Scientist: The target is the toxin YoeB from the Patescibacteria group, possibly just one domain of it, and the binder is a nanobody.

Target sequence: MELRFTTSFEAEHKKITRGNDPLKRKIKKQLRLLLANINHPSLRLHKLASGLFWSISIDKSVRALIIIEKEWIYVYHIGKHEDVY

Starting nanobody: EVQLLESGGGEVQPGGSLRLSCAASGFTVSSYIMSWYRQAPGKQREWVSTIFPNGRLHYAESVKGRFTISRDNAKNTLYLQMSSLRAEDTAVYYCARLDPILLGGLPDVEIVWGQGTLVTVKP

This is the structural model for those sequences.
Amino acid sequence: MELRFTTSFEAEHKKITRGNDPLKRKIKKQLRLLLANINHPSLRLHKLASGLFWSISIDKSVRALIIIEKEWIYVYHIGKHEDVY
Amino acid sequence: EVQLLESGGGEVQPGGSLRLSCAASGFTVSSYIMSWYRQAPGKQREWVSTIFPNGRLHYAESVKGRFTISRDNAKNTLYLQMSSLRAEDTAVYYCARLDPILLGGLPDVEIVWGQGTLVTVKP
């Protein structure tokens, strides 16, 4: 099982982790966990209505979209929850 | 205005082949995530195949080795080549454009649907 990353994810990752080393480390940790145990509770894995994309939790405010295939997990999209305060 | 128009559906014998077409307007097919879905009678719509802007392909396990997604950028058209068709492939097939979005900051996907084309694999 391997991770693959899109250019879209790489650009988003760079943007949201700029000046935020704790988030960068947390993303790395969650992606390692994804490869080791996709059903780990901290990932809070769930399938989106598309039937193609799944969502995983990075932390309380950050999630990533992935595609799960037999031999690869493709990481397509990452975003931070917007606070309305 | 974005439109997706499927064609090429019909009746076919088991083991047969069909090519579905999806003519797109209002956007450039090669710049978007494009997919095929299908919905058999009495069942939920299910994902079949996807092609990404960079050409990466994905297939549902049930169709791997039998179905091929492709596009013709000059004609702005998406295709699904189906072979070794089986009775369980009988469904309405939908072309779709998948748009990654941020909904309240959280990543999500919006889907633009075509009208559908019926494929019937005879018993």

Where is the site?

Colleague: It spans target strands carrying R63, L65, I67, Y74, Y76 and H77, plus loops around S50, F53 and H81. Numbering is sequential along each chain, not an antibody scheme. All structures and binding effects here are computed predictions rather than measurements.

Scientist: The binder's P107, in CDR3, sits against target R63, A64, L65, H77 and G79. Does P107→E make the binder less sticky?

Colleague: Yes, it is predicted to be less sticky, and the mutant has no reliable placement on the target. A flexible, charged glutamate probably suits this partly hydrophobic patch less than a compact ring does. Proline stays.

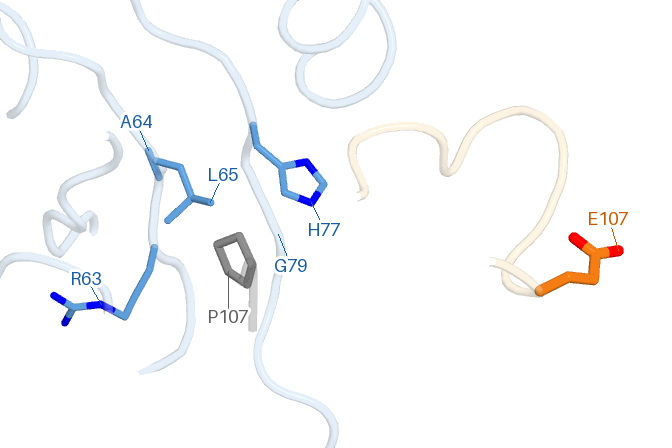
P107→E overlaid on the earlier pose, with the old side chain gray, the new one orange, and target R63, A64, L65, H77 and G79 blue. These views use one predicted model apiece and draw its polar contacts as dashes; the text goes by what most predictions agree on, which may be fewer bonds.

Scientist: Y59 in the binder's CDR2 grazes target E69. Tell me whether Y59→D affects binding.

Colleague: It doesn't appear to in the predictions. Aspartate makes no lasting contact, while binder H58 picks up target L52. The tyrosine's light touch probably contributes little, and the mutation isn't kept.

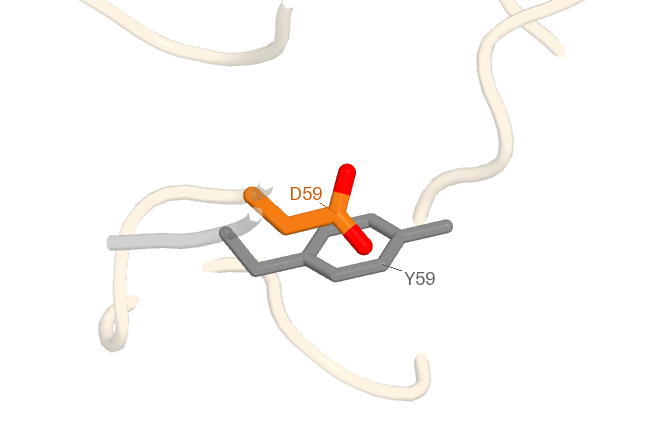
Y59→D, with no target residue near enough to draw.

Scientist: R56 in CDR2 rests on target Y74. Say what R56→W does to the interaction.

Colleague: Nothing notable; the modelled interaction holds. Tryptophan also rests on Y74, so either large side chain seems to serve. Arginine stays.

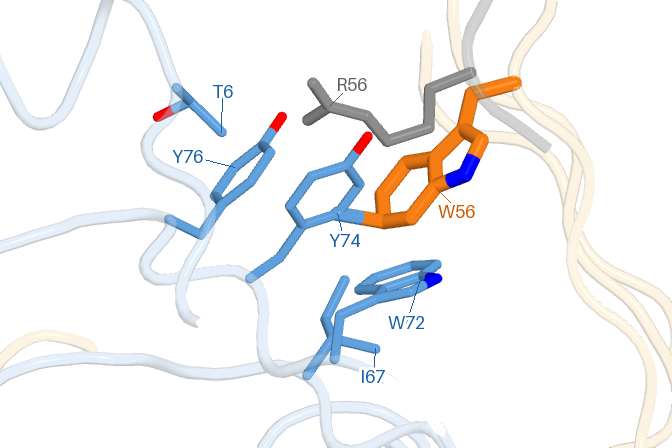
R56→W beside target I67, W72, Y74 and Y76.

Scientist: Binder Y59 skims target E69, and G104 in CDR3 hydrogen-bonds to target E82, backbone to backbone. Is Y59→H/G104→K less sticky?

Colleague: No, it is predicted to be about equally sticky. Histidine has no stable partner, and lysine only brushes target H81 and E82. The backbone bond seems dispensable here. Neither mutation is kept.

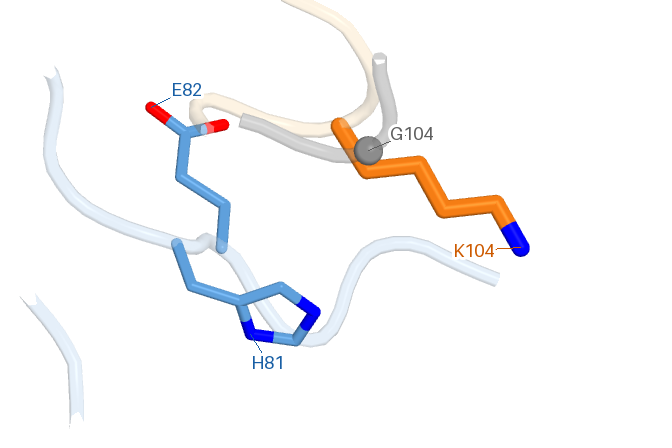
G104→K near target H81 and E82.

Scientist: Does G104→H, replacing that same E82-bonded glycine, affect binding?

Colleague: Not noticeably, by the prediction. Histidine preserves the backbone bond and reaches target V84, a contact that apparently adds little. The starting nanobody remains the best design so far.

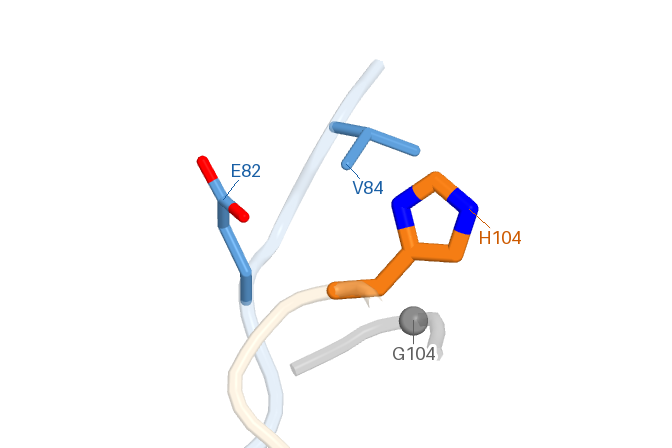
G104→H with target E82 and V84.

Scientist: Y32 in CDR1 has no regular partner. H58 in CDR2 lies against target I67, E69 and Y74, and hydrogen-bonds to E69 and Y76. What does Y32→N/H58→F do?

Colleague: Nothing notable; the predicted interaction holds. Asparagine stays unengaged, phenylalanine trades the hydrogen bonds for contact with target L52, and binder R56 comes near the similarly positive target R4. Gains and losses may cancel, and the pair isn't kept.

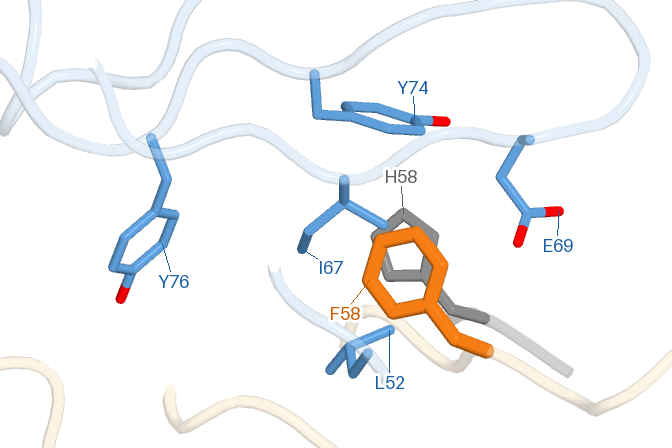
H58→F among target L52, I67, E69, Y74 and Y76.

Scientist: I111 in CDR3 leans on target S50. With I111→N, does the binder become less sticky?

Colleague: Yes, less sticky in the prediction, with no dependable bound arrangement. Polar asparagine may be a poor substitute for a hydrophobic side chain that supports CDR3 beside this target loop. Isoleucine stays.

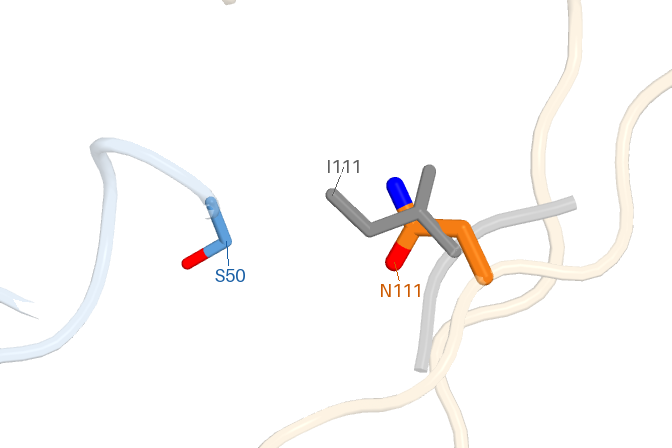
I111→N beside target S50.

Scientist: Tell me whether H58→F alone affects binding, given the histidine's hydrogen bonds to target E69 and Y76.

Colleague: It doesn't appear to, as modelled. Phenylalanine again adds target L52, and binder F52 gains target L52 and F53, while binder I111 slips off S50. Extra nonpolar contact may offset the lost bonds. The mutation isn't adopted here.

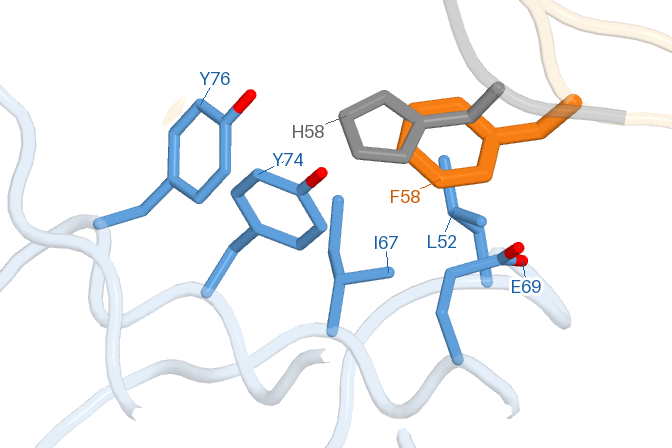
H58→F with target L52, I67, E69, Y74 and Y76.

Scientist: L106 in CDR3 contacts target R63 and H81. Say what L106→F does.

Colleague: The computed interaction is about the same. The ring also covers target S61 and V62, but binder G105 loses its backbone bond to target K80, perhaps an even exchange. We stay with the starting design.

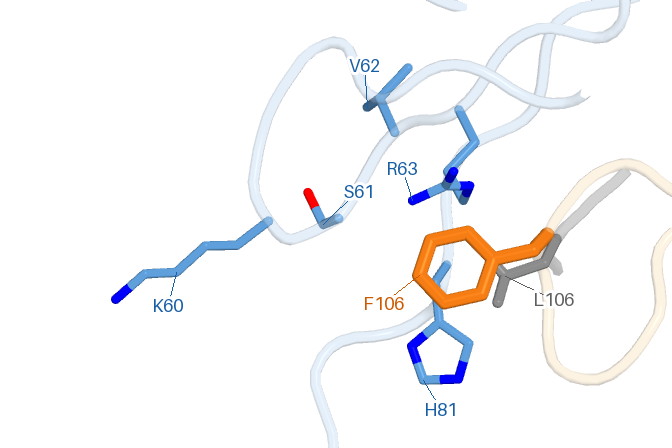
L106→F against target S61, V62, R63 and H81.

Scientist: P100 and L102 in CDR3 both touch target H77. Is P100→I/L102→W less sticky?

Colleague: No, it is predicted to be far stickier, and becomes the best design so far. Both residues retain H77, with isoleucine adding target F53 and tryptophan target E12. Binder F52 also gains F53, and binder P107 exchanges target R63 for I78. Larger hydrophobic side chains probably fill the interface better, though neither mutation can be credited alone.

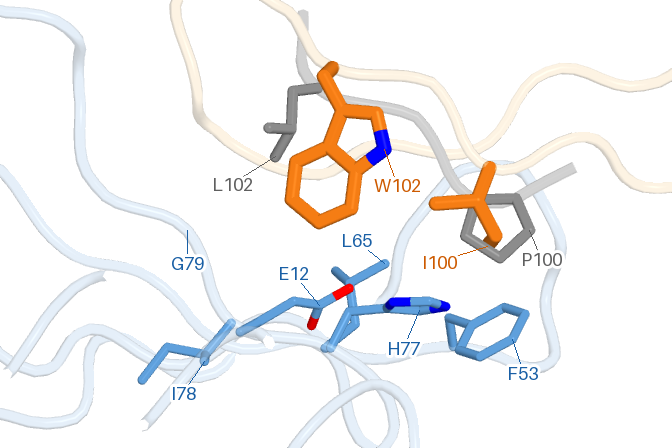
P100→I/L102→W with target E12, F53, L65 and H77.

Scientist: In that design, CDR3's D108 only brushes target L48 and L65. Does D108→G affect binding?

Colleague: It seems to: predicted binding weakens greatly. Glycine still skims L48, but binder W102 loses target E12 and H77, even as other contacts form. Glycine's flexibility may unsettle the loop, so aspartate stays.

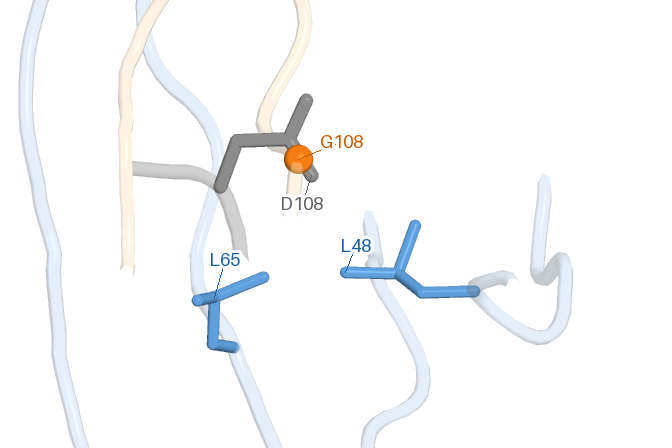
D108→G near target L48 and L65.

Scientist: N54 in CDR2 has no lasting contact, while binder H58 still bonds to target E69 and Y76. What does N54→D/H58→F do?

Colleague: It loosens the modelled interaction sharply and is dropped. Aspartate finds no partner, and phenylalanine loses the hydrogen bonds without gaining target L52. Binder K64 forms a salt bridge to E69, but I100 leaves target H77 and W102 leaves target E12. H58→F was neutral earlier, which casts suspicion on the new charge, but the background differs, so the cause is unresolved.

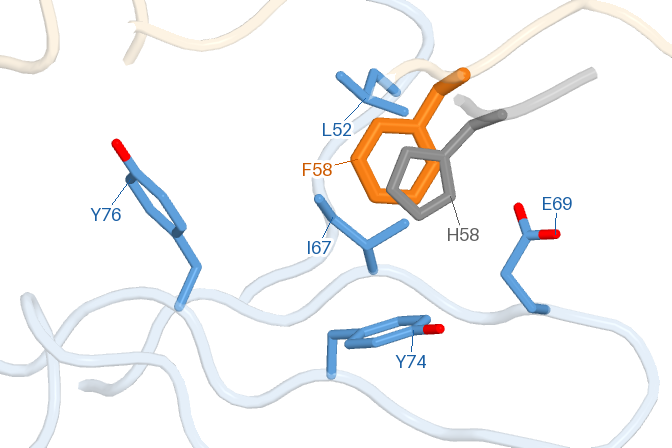
H58→F facing target L52, I67, E69, Y74 and Y76.

Scientist: F52 in CDR2 nestles among target L52, F53, I67 and Y76, and CDR3's G105 bonds to target K80's backbone. Is F52→V/G105→I less sticky?

Colleague: Yes, far less sticky by prediction, so it is discarded. Valine retains only Y76, isoleucine engages target H81 instead of K80, and binder W102 loses E12 and H77. Removing the ring plausibly leaves a gap, though replacing glycine may also distort CDR3.

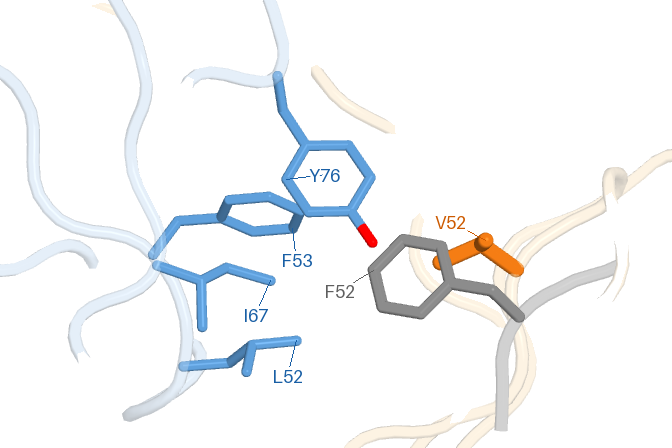
F52→V amid target L52, F53, I67 and Y76.

Scientist: Binder R56 now lies near target R4, G105 bonds to target K80, and L106 touches target R63, K80 and H81. Tell me whether R56→I/G105→H/L106→N affects binding.

Colleague: It seems to: computed binding is much weaker, and none is kept. Isoleucine and histidine make only glancing contacts, and asparagine hydrogen-bonds to R63 in place of leucine's packing. Binder G104 loses its bond to target E82, and P107 loses H77. CDR3 probably seats less well, but the effects can't be separated.

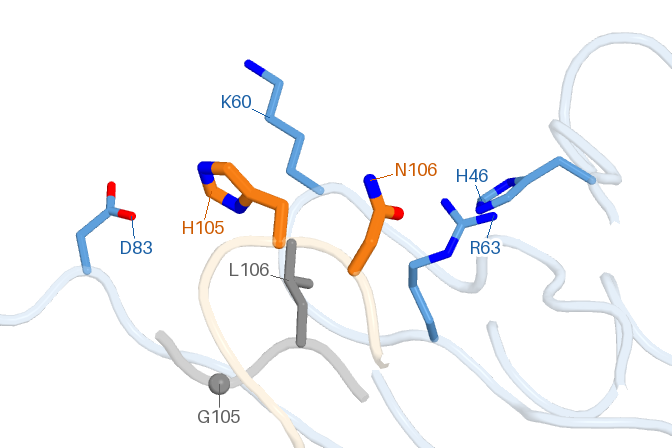
G105→H/L106→N, with the old binder overlaid on the new pose, near target H46, K60, R63 and D83.

Scientist: Binder H58 bonds to target E69 and Y76, CDR3's L98 grazes target L52 and F53, and L106 meets target R63, K80 and H81. Say what H58→F/L98→I/L106→F does.

Colleague: It tightens the predicted interaction and becomes the best design so far. F58 lies against target L52, I67 and E69, I98 skims target S50 and F53, and F106 spreads across target S61 to R63 and H81. Binder I33 and I100 gain target Y76, and K64 pairs with E69. Some contacts lapse, including W102's with target E12, which therefore seems inessential. Both phenylalanines were neutral singly in the starting design, so the gain may reflect I98, the combination or the altered CDR3.

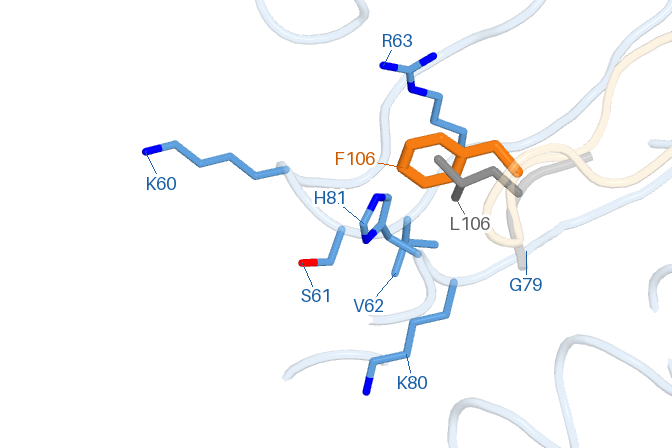
L106→F alongside target S61, V62, R63, K80 and H81.

Scientist: Now binder R56 touches target Y74, I100 touches target F53, Y76 and H77, and G105 skims target G79, K80 and E82. Is R56→D/I100→P/G105→D less sticky?

Colleague: Yes, it is expected to be far less sticky, and isn't kept. D56 hydrogen-bonds to Y74 and D105 meets target H81, but proline retains only Y76. Binder F58 loses target L52, and G104 its bond to E82. Lost packing at position 100 may matter, as may the added negative charges.

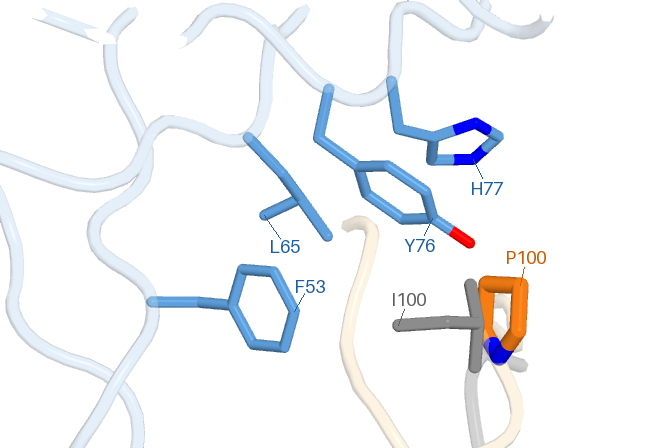
I100→P with target F53, L65, Y76 and H77.

Scientist: Binder I111 now only grazes target A49 and S50. Does I111→L affect binding?

Colleague: It seems to: predicted binding improves, and leucine is kept. It settles against both residues, while binder I98 closes onto target S50 and F53. Binder I33 moves from target Y76 to F53, and I100 also leaves Y76. Leucine's different branching probably fits this loop better while staying hydrophobic.

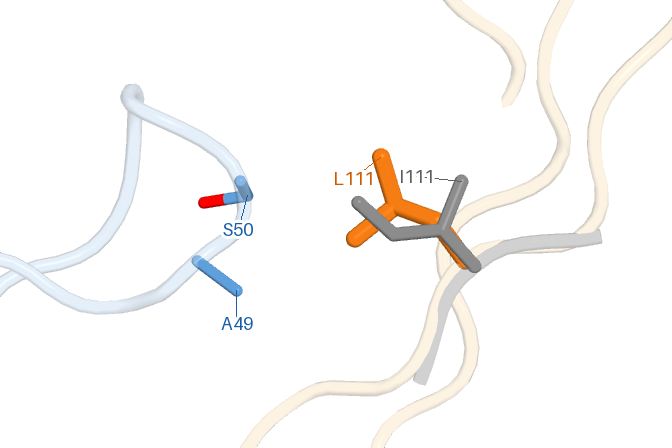
I111→L beside target A49 and S50.

Scientist: Which design is best overall?

Colleague: The one carrying H58→F/L98→I/P100→I/L102→W/L106→F/I111→L. It is predicted to bind far better than the start, with a confidently modelled interface.

Its sequence: EVQLLESGGGEVQPGGSLRLSCAASGFTVSSYIMSWYRQAPGKQREWVSTIFPNGRLFYAESVKGRFTISRDNAKNTLYLQMSSLRAEDTAVYYCARIDIIWLGGFPDVELVWGQGTLVTVKP

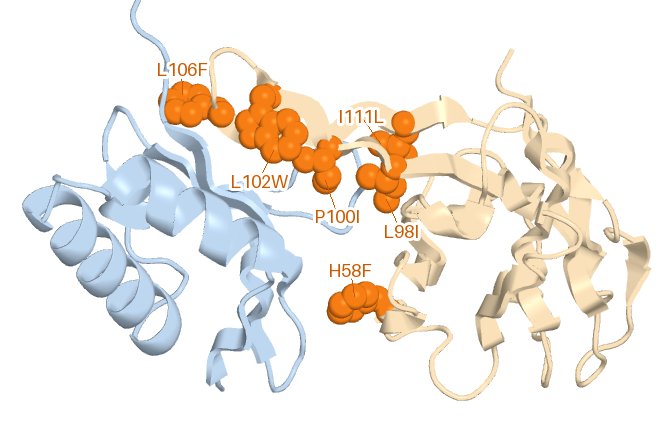
The whole final complex, with the target pale blue, the binder pale orange and the changed side chains as orange spheres.

Scientist: What does this target want from a binder?

Colleague: The predictions favor broad hydrophobic and aromatic coverage. In CDR3, that means proline at 107 against the target's strands, bulky nonpolar residues at 100 and 102 around target F53 and H77, and leucine at 111, alongside I98 and V109, against the target's S50 loop. Phenylalanines suit binder positions 58 and 106, though they appear in an improvement only jointly with I98. Binder F52 covers target L52, F53, I67 and Y76, while framework Y37, W47 and K64 hold target S50, L52 and E69 respectively.

They disfavor glutamate at binder position 107, asparagine at 111 and glycine at 108, despite that position's light contact. Combinations that shrink F52 or I100, replace G105, make 106 polar or add aspartate to CDR2 also fare poorly, although individual blame there is uncertain.